Side-chain preferences of a nanobody modeled against a bacterial aspartyl protease

The target was a bacterial aspartyl protease with the sequence: MGITNATLKMKNPVDPSRIFEGIFLVDTGAQYSVLPRRVWEQLGLKPQRTQKFSLADGTVIERPIGSAFVEFKDVESATQVVLGEEGDSAILGVVTLETFGLVMNPFTRELLPAHLML

The starting nanobody, numbered sequentially along its chain, was: QVQLVESGGGLVQAGGSLRLSCAASGFISSIEYMAWFRRAPGKEREFVAAIHWRGPKIFYTDSVKGRFTISRDHAKNTVSLQMNSLRPEDTAVYYCAAKGFSPRGLRRIEEIYWGQGTRVTVSA

Predicted structure:
């Protein structure tokens, strides 16, 4: 079944008692999941590095990247997240989906198990 | 702008095979996925198969798994659909689709391009 949104719990890896639960847009056009400013400040997440992103006009922007624990359907994983600005949406991106062993069909929006070869 | 042209449709008996081809032209550097959809008479267009243009991901709808194989050829900028063990219910107009992404900050803008379709008829 195709999906647009997912309910996630995000946690501070250093203090997992600090939790945010909310609805995230599932967006295969986004590599990293994005936490709005209020969310990552509530969690107490800290920048660990910066990442450059290109805009269509060639402009480059930079955003801080942090780490979070993420829980989806009773499975927990660790993921890098963009520490977003006030106006940014809560987004579930490809990197986080892959930490759950999932891939999204870009045309049907179904979440499917990723098949890995050793 | 991306243009997609399908070929290879026709009439075939049940149990037979056909190979569809789709040539992409124009601004194809933005394409990340190519796909096949089909529309049977009186029904809505449905997803058949998709392939990541520069990566390993391949997707099939359940009804065609094991019978259809999607492939790509970067030298010719084509995607193909090998259809084996055809059934009358595979009768449809088959459409090539391409999905591309343009950067926009933290997200990328999706664009979908469609071909005009090629008719496949599978007789009992």
């Amino acid at each position: 079944m195709g999906i647009t949104n997912a309910t996630l719990k995000m946690k501070n890896p250093v203090d997992p008692s600090r939790i945010f639960e909310g609805i995230f847009l599932v967006d295969t056009g986004a590599q990293y999941s994005v936490l709005p400013r209020r969310v990552w400040e509530q969690l107490g997440l800290k920048p660990q590095r910066t990442q450059k992103f290109s805009l269509a006009d060639g402009t480059v922007i930079e955003r801080p990247i942090g780490s979070a624990f993420v829980e989806f359907k009773d499975v927990e994983s660790a993921t890098q997240v963009v520490l977003g600005e006030e106006g940014d949406s809560a987004i579930l991106g490809v990197v986080t989906l892959e930490t759950f062993g999932l891939v999204m069909n870009p045309f049907t929006r179904e979440l499917l198990p990723a098949h890995l070869m050793l | 702008q991306v243009q997609l042209v399908e070929s290879g449709g026709g009439l075939v008996q049940a149990g037979g095979s056909l190979r569809l081809s789709c040539a992409a032209s124009g601004f194809i550097s933005s394409i990340e996925y190519m796909a096949w959809f089909r529309r049977a008479p009186g029904k809505e267009r449905e997803f058949v198969a998709a392939i990541h243009w520069r990566g390993p991901k391949i997707f099939y709808t359940d009804s065609v798994k094991g019978r259809f194989t999607i492939s790509r050829d970067h030298a010719k900028n084509t995607v193909s659909l090998q259809m084996n063990s055809l059934r009358p219910e595979d009768t449809a107009v088959y459409y090539c689709a391409a999905k591309g992404f343009s950067p926009r900050g933290l997200r990328r803008i999706e664009e979908i391009y469609w071909g005009q379709g090629t008719r496949v008829t599978v007789s009992a």

All structures and effects on binding described here were computed, and none was tested by experiment.

The first mutant changed S to T at position 30, G to R at 55, K to I at 57 and L to I at 106. It outperformed the starting design in silico and became the current lead. The salt bridge to target E98 passed from binder K57 to R55, while I57 stayed against target V103. In CDR3, I106 kept the leucine's contacts with target V34 and F53 and added D88. Position 30 made no lasting contact.

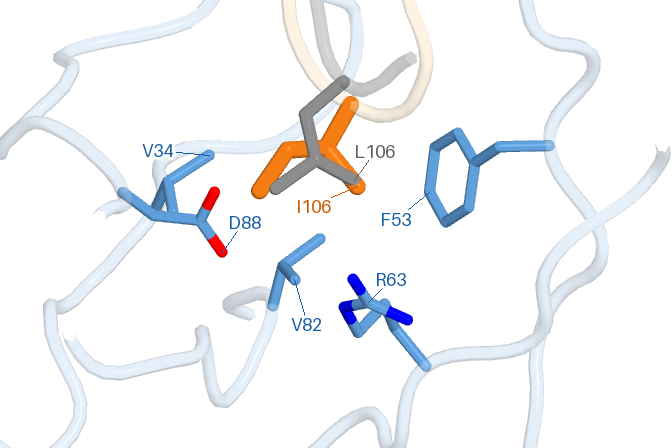
L to I at position 106 beside target V34, F53 and D88, with the old side chain gray, the new one orange and target residues blue. Dashes in these pictures mark polar contacts in a single prediction; some don't hold up in repeat predictions, and the text doesn't count them.

The second mutant combined K to L at position 99, S to T at 102, R to N at 104 and I to P at 106. Predicted binding was greatly improved, and all four were carried forward. Binder L99 lay against target P106 and F107, giving up the lysine's hydrogen bond. Where R104 had only grazed the target, N104 formed a backbone hydrogen bond with its S54, and the new proline rested on target F53 and V82. A better-seated CDR3 may explain the gain.

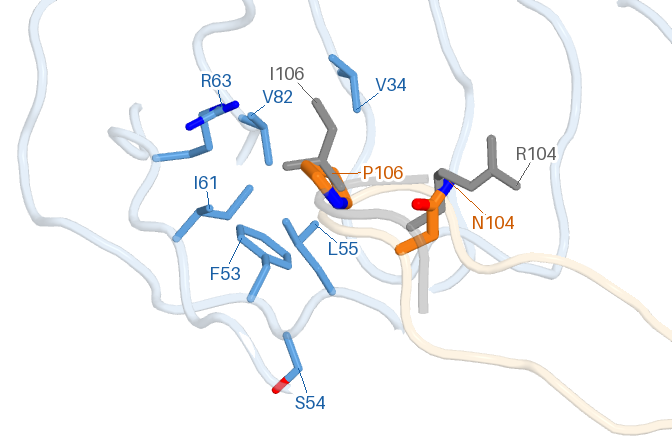
I to P at position 106 and R to N at 104, with target F53, S54 and V82.

Changing Y to F at position 33, G to S at 105, P to V at 106 and R to V at 107 gave a mutant that ranked far worse than the current lead. No reliable complex could be modeled. Binder R107 had formed a salt bridge with target D27, which valine cannot do, but this was only one possible cause.

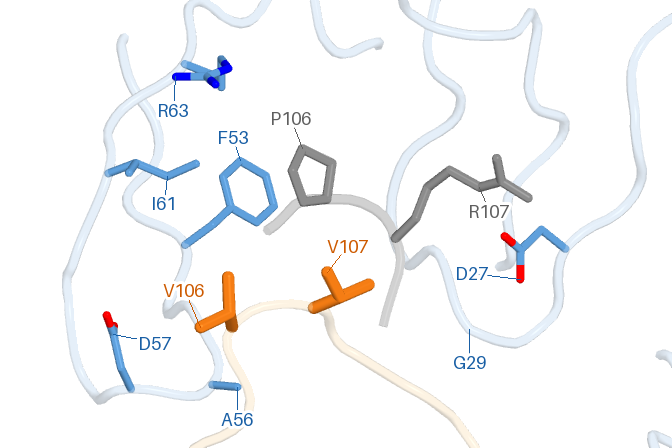
P to V at position 106 and R to V at 107, overlaid on the current lead's pose near target D27, G29 and F53.

A single mutation, L to N at position 99, was superior by the score and entered the current lead. Leucine had touched target P106 and F107, whereas asparagine touched only F107. The contacts did not explain the gain, although it suggested that a hydrophobic side chain was unnecessary here.

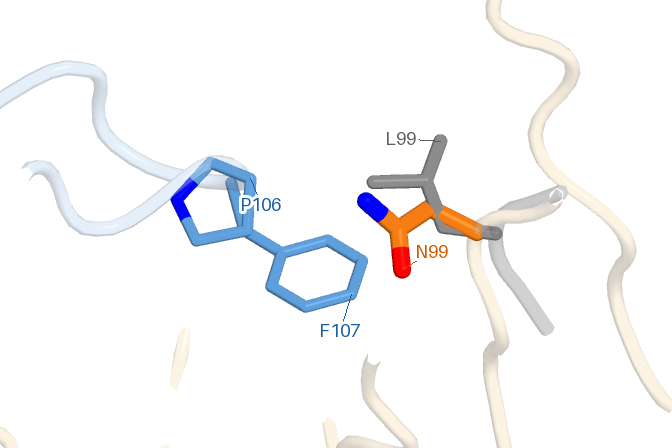
L to N at position 99, beside target P106 and F107.

The next mutant carried G to N at position 105, P to L at 106, R to E at 108 and E to H at 110. It was predicted to bind far more weakly than the current lead. Binder R108 had hydrogen-bonded to the backbone of target G29, but E108 scarcely reached it, and binder P103 came away from target S54 and L55. New contacts, including those of H110 with target T28 and G29, apparently did not compensate.

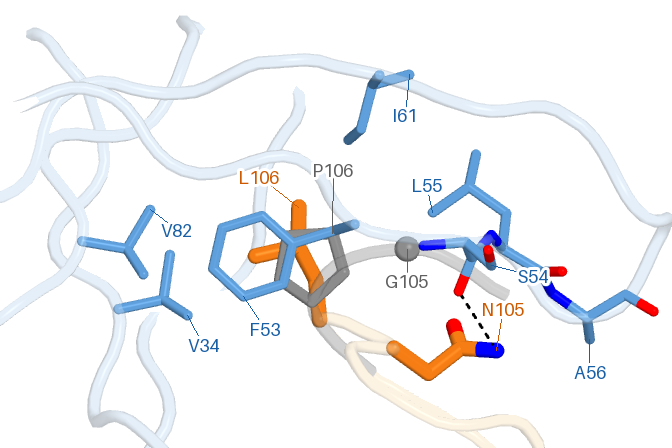
P to L at position 106 and G to N at 105, with target F53, S54, L55 and V82.

With Y to F at position 33, I to Y at 57 and N to W at 99, predicted binding was sharply reduced. All three positions kept their partners, while Y57 additionally reached target A114 and W99 reached target T28. Lost contacts therefore offered no explanation, though the two bulkier side chains may have fitted poorly.

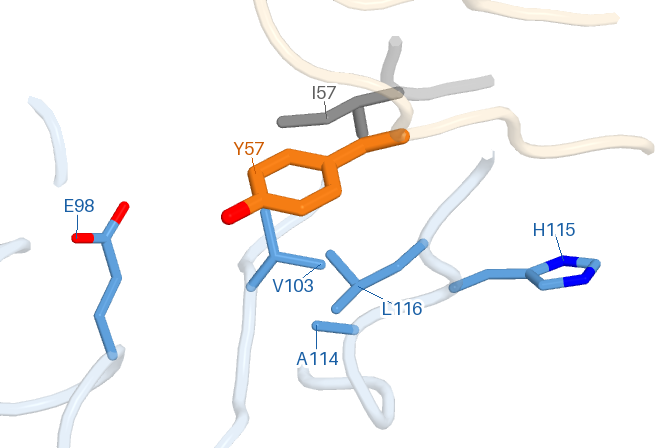
I to Y at position 57, near target E98, V103 and A114.

Another mutant changed T to I at position 102, P to I at 106 and R to D at 108. It ranked better and replaced the current lead. Binder I106 added target V34 to the proline's partners, F53 and V82, plausibly filling this hydrophobic patch more completely. D108 preserved the bond between its backbone and that of target G29, so an acidic residue could be accommodated there. Position 102 still only brushed target A56.

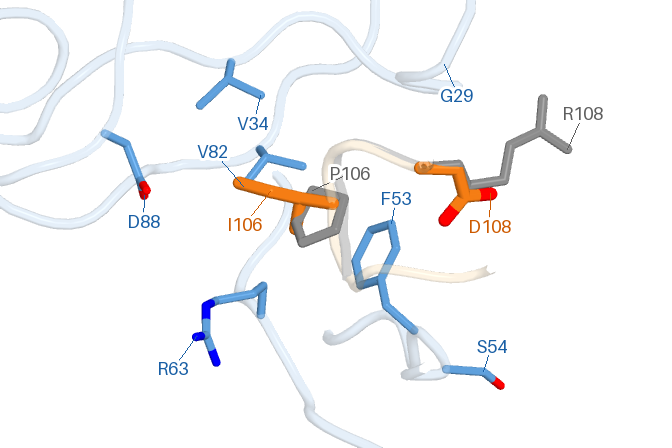
P to I at position 106 and R to D at 108, with target G29, V34, F53 and V82.

The combination of Y to F at position 33, N to D at 99 and N to D at 104 underperformed the new lead in silico. Binder F33 and D99 still met target P106 and F107, and D104 kept the backbone bond to target S54. With contacts so similar, one possible cause was the cost of stripping water from a charged D99 beside nonpolar rings.

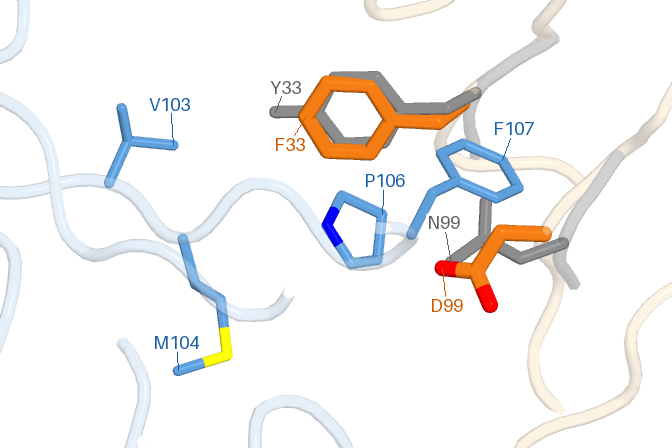
Y to F at position 33 and N to D at 99, beside target P106 and F107.

Mutating T to S at position 30, N to Y at 104 and I to P at 106 made the design far inferior by the score. Its placement on the target was too uncertain to assign contacts. Because serine at 30 and proline at 106 had each appeared in earlier leads, suspicion fell on Y104, although it was not tested alone.

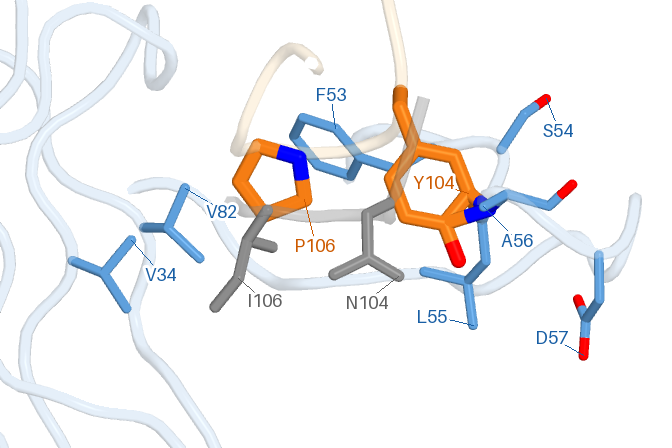
I to P at position 106 and N to Y at 104, near target V34, F53, S54 and V82.

A further mutant introduced I to T at position 28, F to L at 101, I to L at 106 and D to Y at 108. It ranked far worse than the current lead. Binder F101 had covered target T28 and G29, whereas L101 held neither, and binder P103 lost its packing against target S54 and L55. L106 and Y108 retained the earlier contacts, and binder position 28 stayed outside the interface. Looser CDR3 packing was a plausible cause.

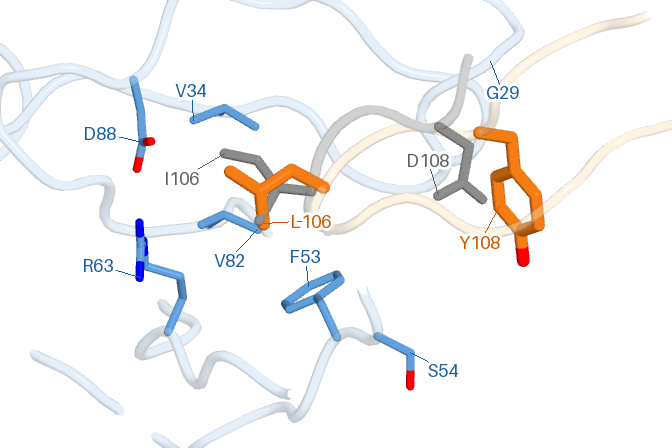
I to L at position 106 and D to Y at 108, with target G29, V34, F53 and V82.

A related set comprised F to V at position 101, N to Y at 104, I to L at 106 and D to F at 108. Predicted binding was greatly reduced. Binder V101 made only glancing contact with target G29, Y104 lost the backbone bond to target S54, and P103 lost its hold on target S54, L55 and A56. L106 and F108 found new partners, but these seemed a poor exchange for the backbone pairing.

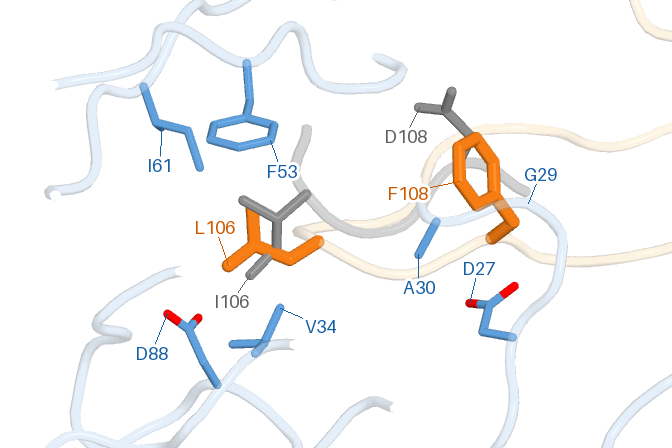
I to L at position 106 and D to F at 108, with target D27, G29, A30, V34 and F53.

On its own, G to Y at position 105 underperformed the current lead in silico by a wide margin. The tyrosine kept the backbone bond to target S54, lay against F53, L55 and R63, and hydrogen-bonded to R63 and D88. However, binder P103 lost target L55, and binder I106 lost target V82. The ring appeared to gain its contacts by displacing its neighbors.

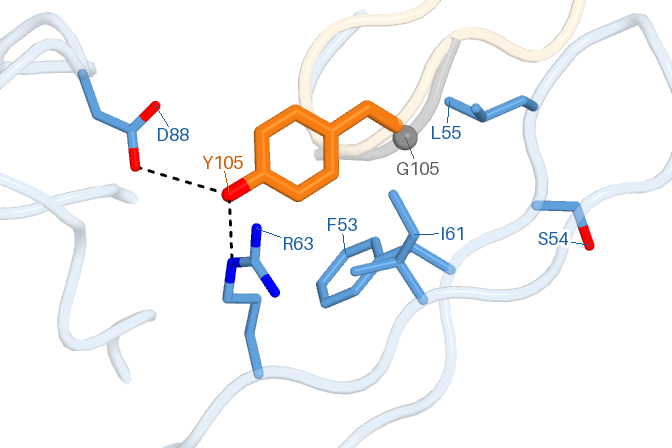
G to Y at position 105, among target F53, S54, L55, R63 and D88.

The mutant with Y to W at position 33, A to Y at 35, G to N at 105 and R to H at 107 was predicted to bind much more weakly. Modeling gave no dependable arrangement of the two chains. Binder Y33 and A35 had both touched target F107, so larger rings may have left it too little room. The mutations also removed the glycine at 105 and the arginine that had paired with target D27.

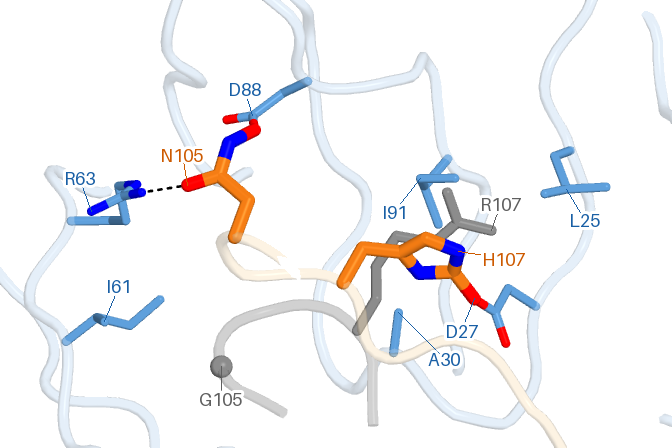
R to H at position 107 and G to N at 105, near target D27, R63 and I91.

Changing Y to V at position 33, P to I at 56 and F to Y at 101 was inferior by the score. Binder V33 still touched target P106 and F107, and Y101 added a hydrogen bond to target T28. However, I56 lost the proline's contact with target L118, and target F107 exchanged binder A50 for A97, which suggested a less favorable seating of that ring.

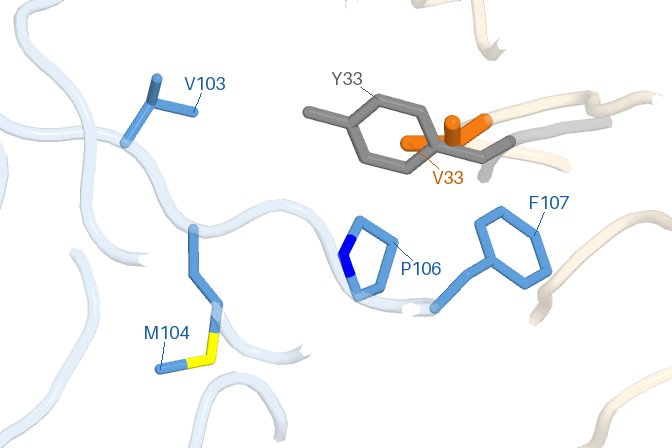
Y to V at position 33, beside target P106 and F107.

The single mutation G to L at position 105 ranked worse than the current lead. Leucine kept the backbone bond to target S54 and added packing against F53, S54, L55 and I61. Binder P103 shifted from target S54 to A56, and binder I106 again lost target V82. As with tyrosine, a side chain here seemed to disturb the surrounding loop.

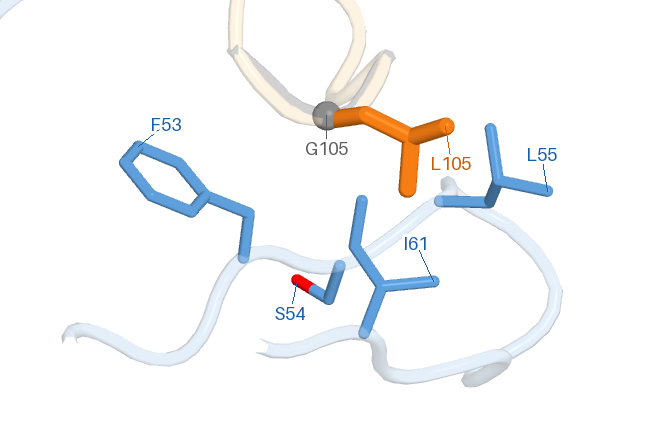
G to L at position 105, with target F53, S54, L55 and I61.

With N to L at position 99, G to V at 100, F to L at 101 and N to R at 104, predicted binding was essentially unchanged, and the current lead was retained. Binder L99 and R104 preserved the existing contacts, and V100 made none that persisted. L101 only skimmed target G29, but binder E110 gained a hydrogen bond to target T28, perhaps offsetting the missing ring.

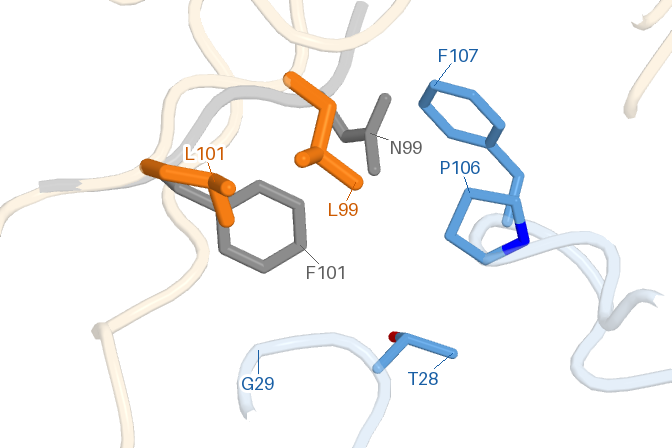
N to L at position 99 and F to L at 101, with target T28, G29, P106 and F107.

The best design overall was the seventh mutant, which ranked far better than the start and had a confidently modeled interface. It carried T30, R55, I57, N99, I102, N104, I106 and D108 as its new residues, giving the sequence: QVQLVESGGGLVQAGGSLRLSCAASGFISTIEYMAWFRRAPGKEREFVAAIHWRRPIIFYTDSVKGRFTISRDHAKNTVSLQMNSLRPEDTAVYYCAANGFIPNGIRDIEEIYWGQGTRVTVSA

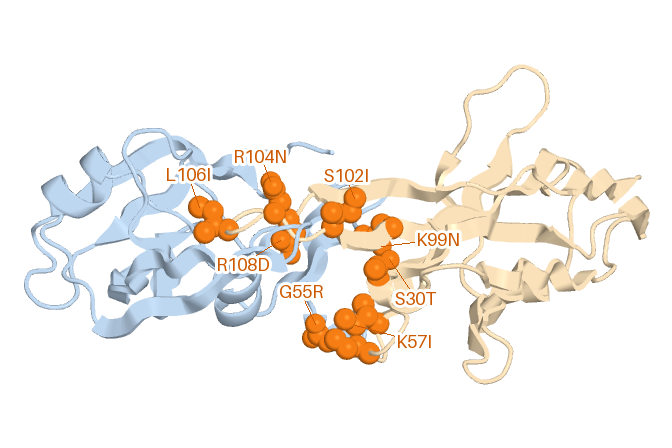
The final complex, with the target pale blue, the binder pale orange and side chains that differ from the start as orange spheres.

Taken together, the predictions favored a binder that surrounded target F107 with aromatic residues at 33, 37 and 47 and small alanines at 35 and 50. At 99, on the same site, asparagine was preferred to leucine in a direct comparison. In CDR2, the favored design offered a positive R55 to target E98, and nonpolar P56, I57 and F59 to a surface including target V103, L112, M117 and L118.

In CDR3, the predictions favored backbone pairing of binder positions 103 to 105 with target S54 and A56, with glycine at 105 the clearest side-chain preference. They also favored a hydrophobic residue at 106, isoleucine in the best design, against target V34, F53 and V82, an arginine at 107 opposite target D27, and a backbone bond from 108 to target G29, which arginine and aspartate both supplied. Binder F101 covered target T28 and G29 but was replaceable in one combination.

The models argued most directly against bulky side chains at 105, even when these added contacts. Tyrosine at 104, aromatic residues at 108, a return to leucine at 106 and replacement of binder Y33 or R107 also accompanied weaker predicted binding, although always alongside other mutations, so their individual costs remained uncertain.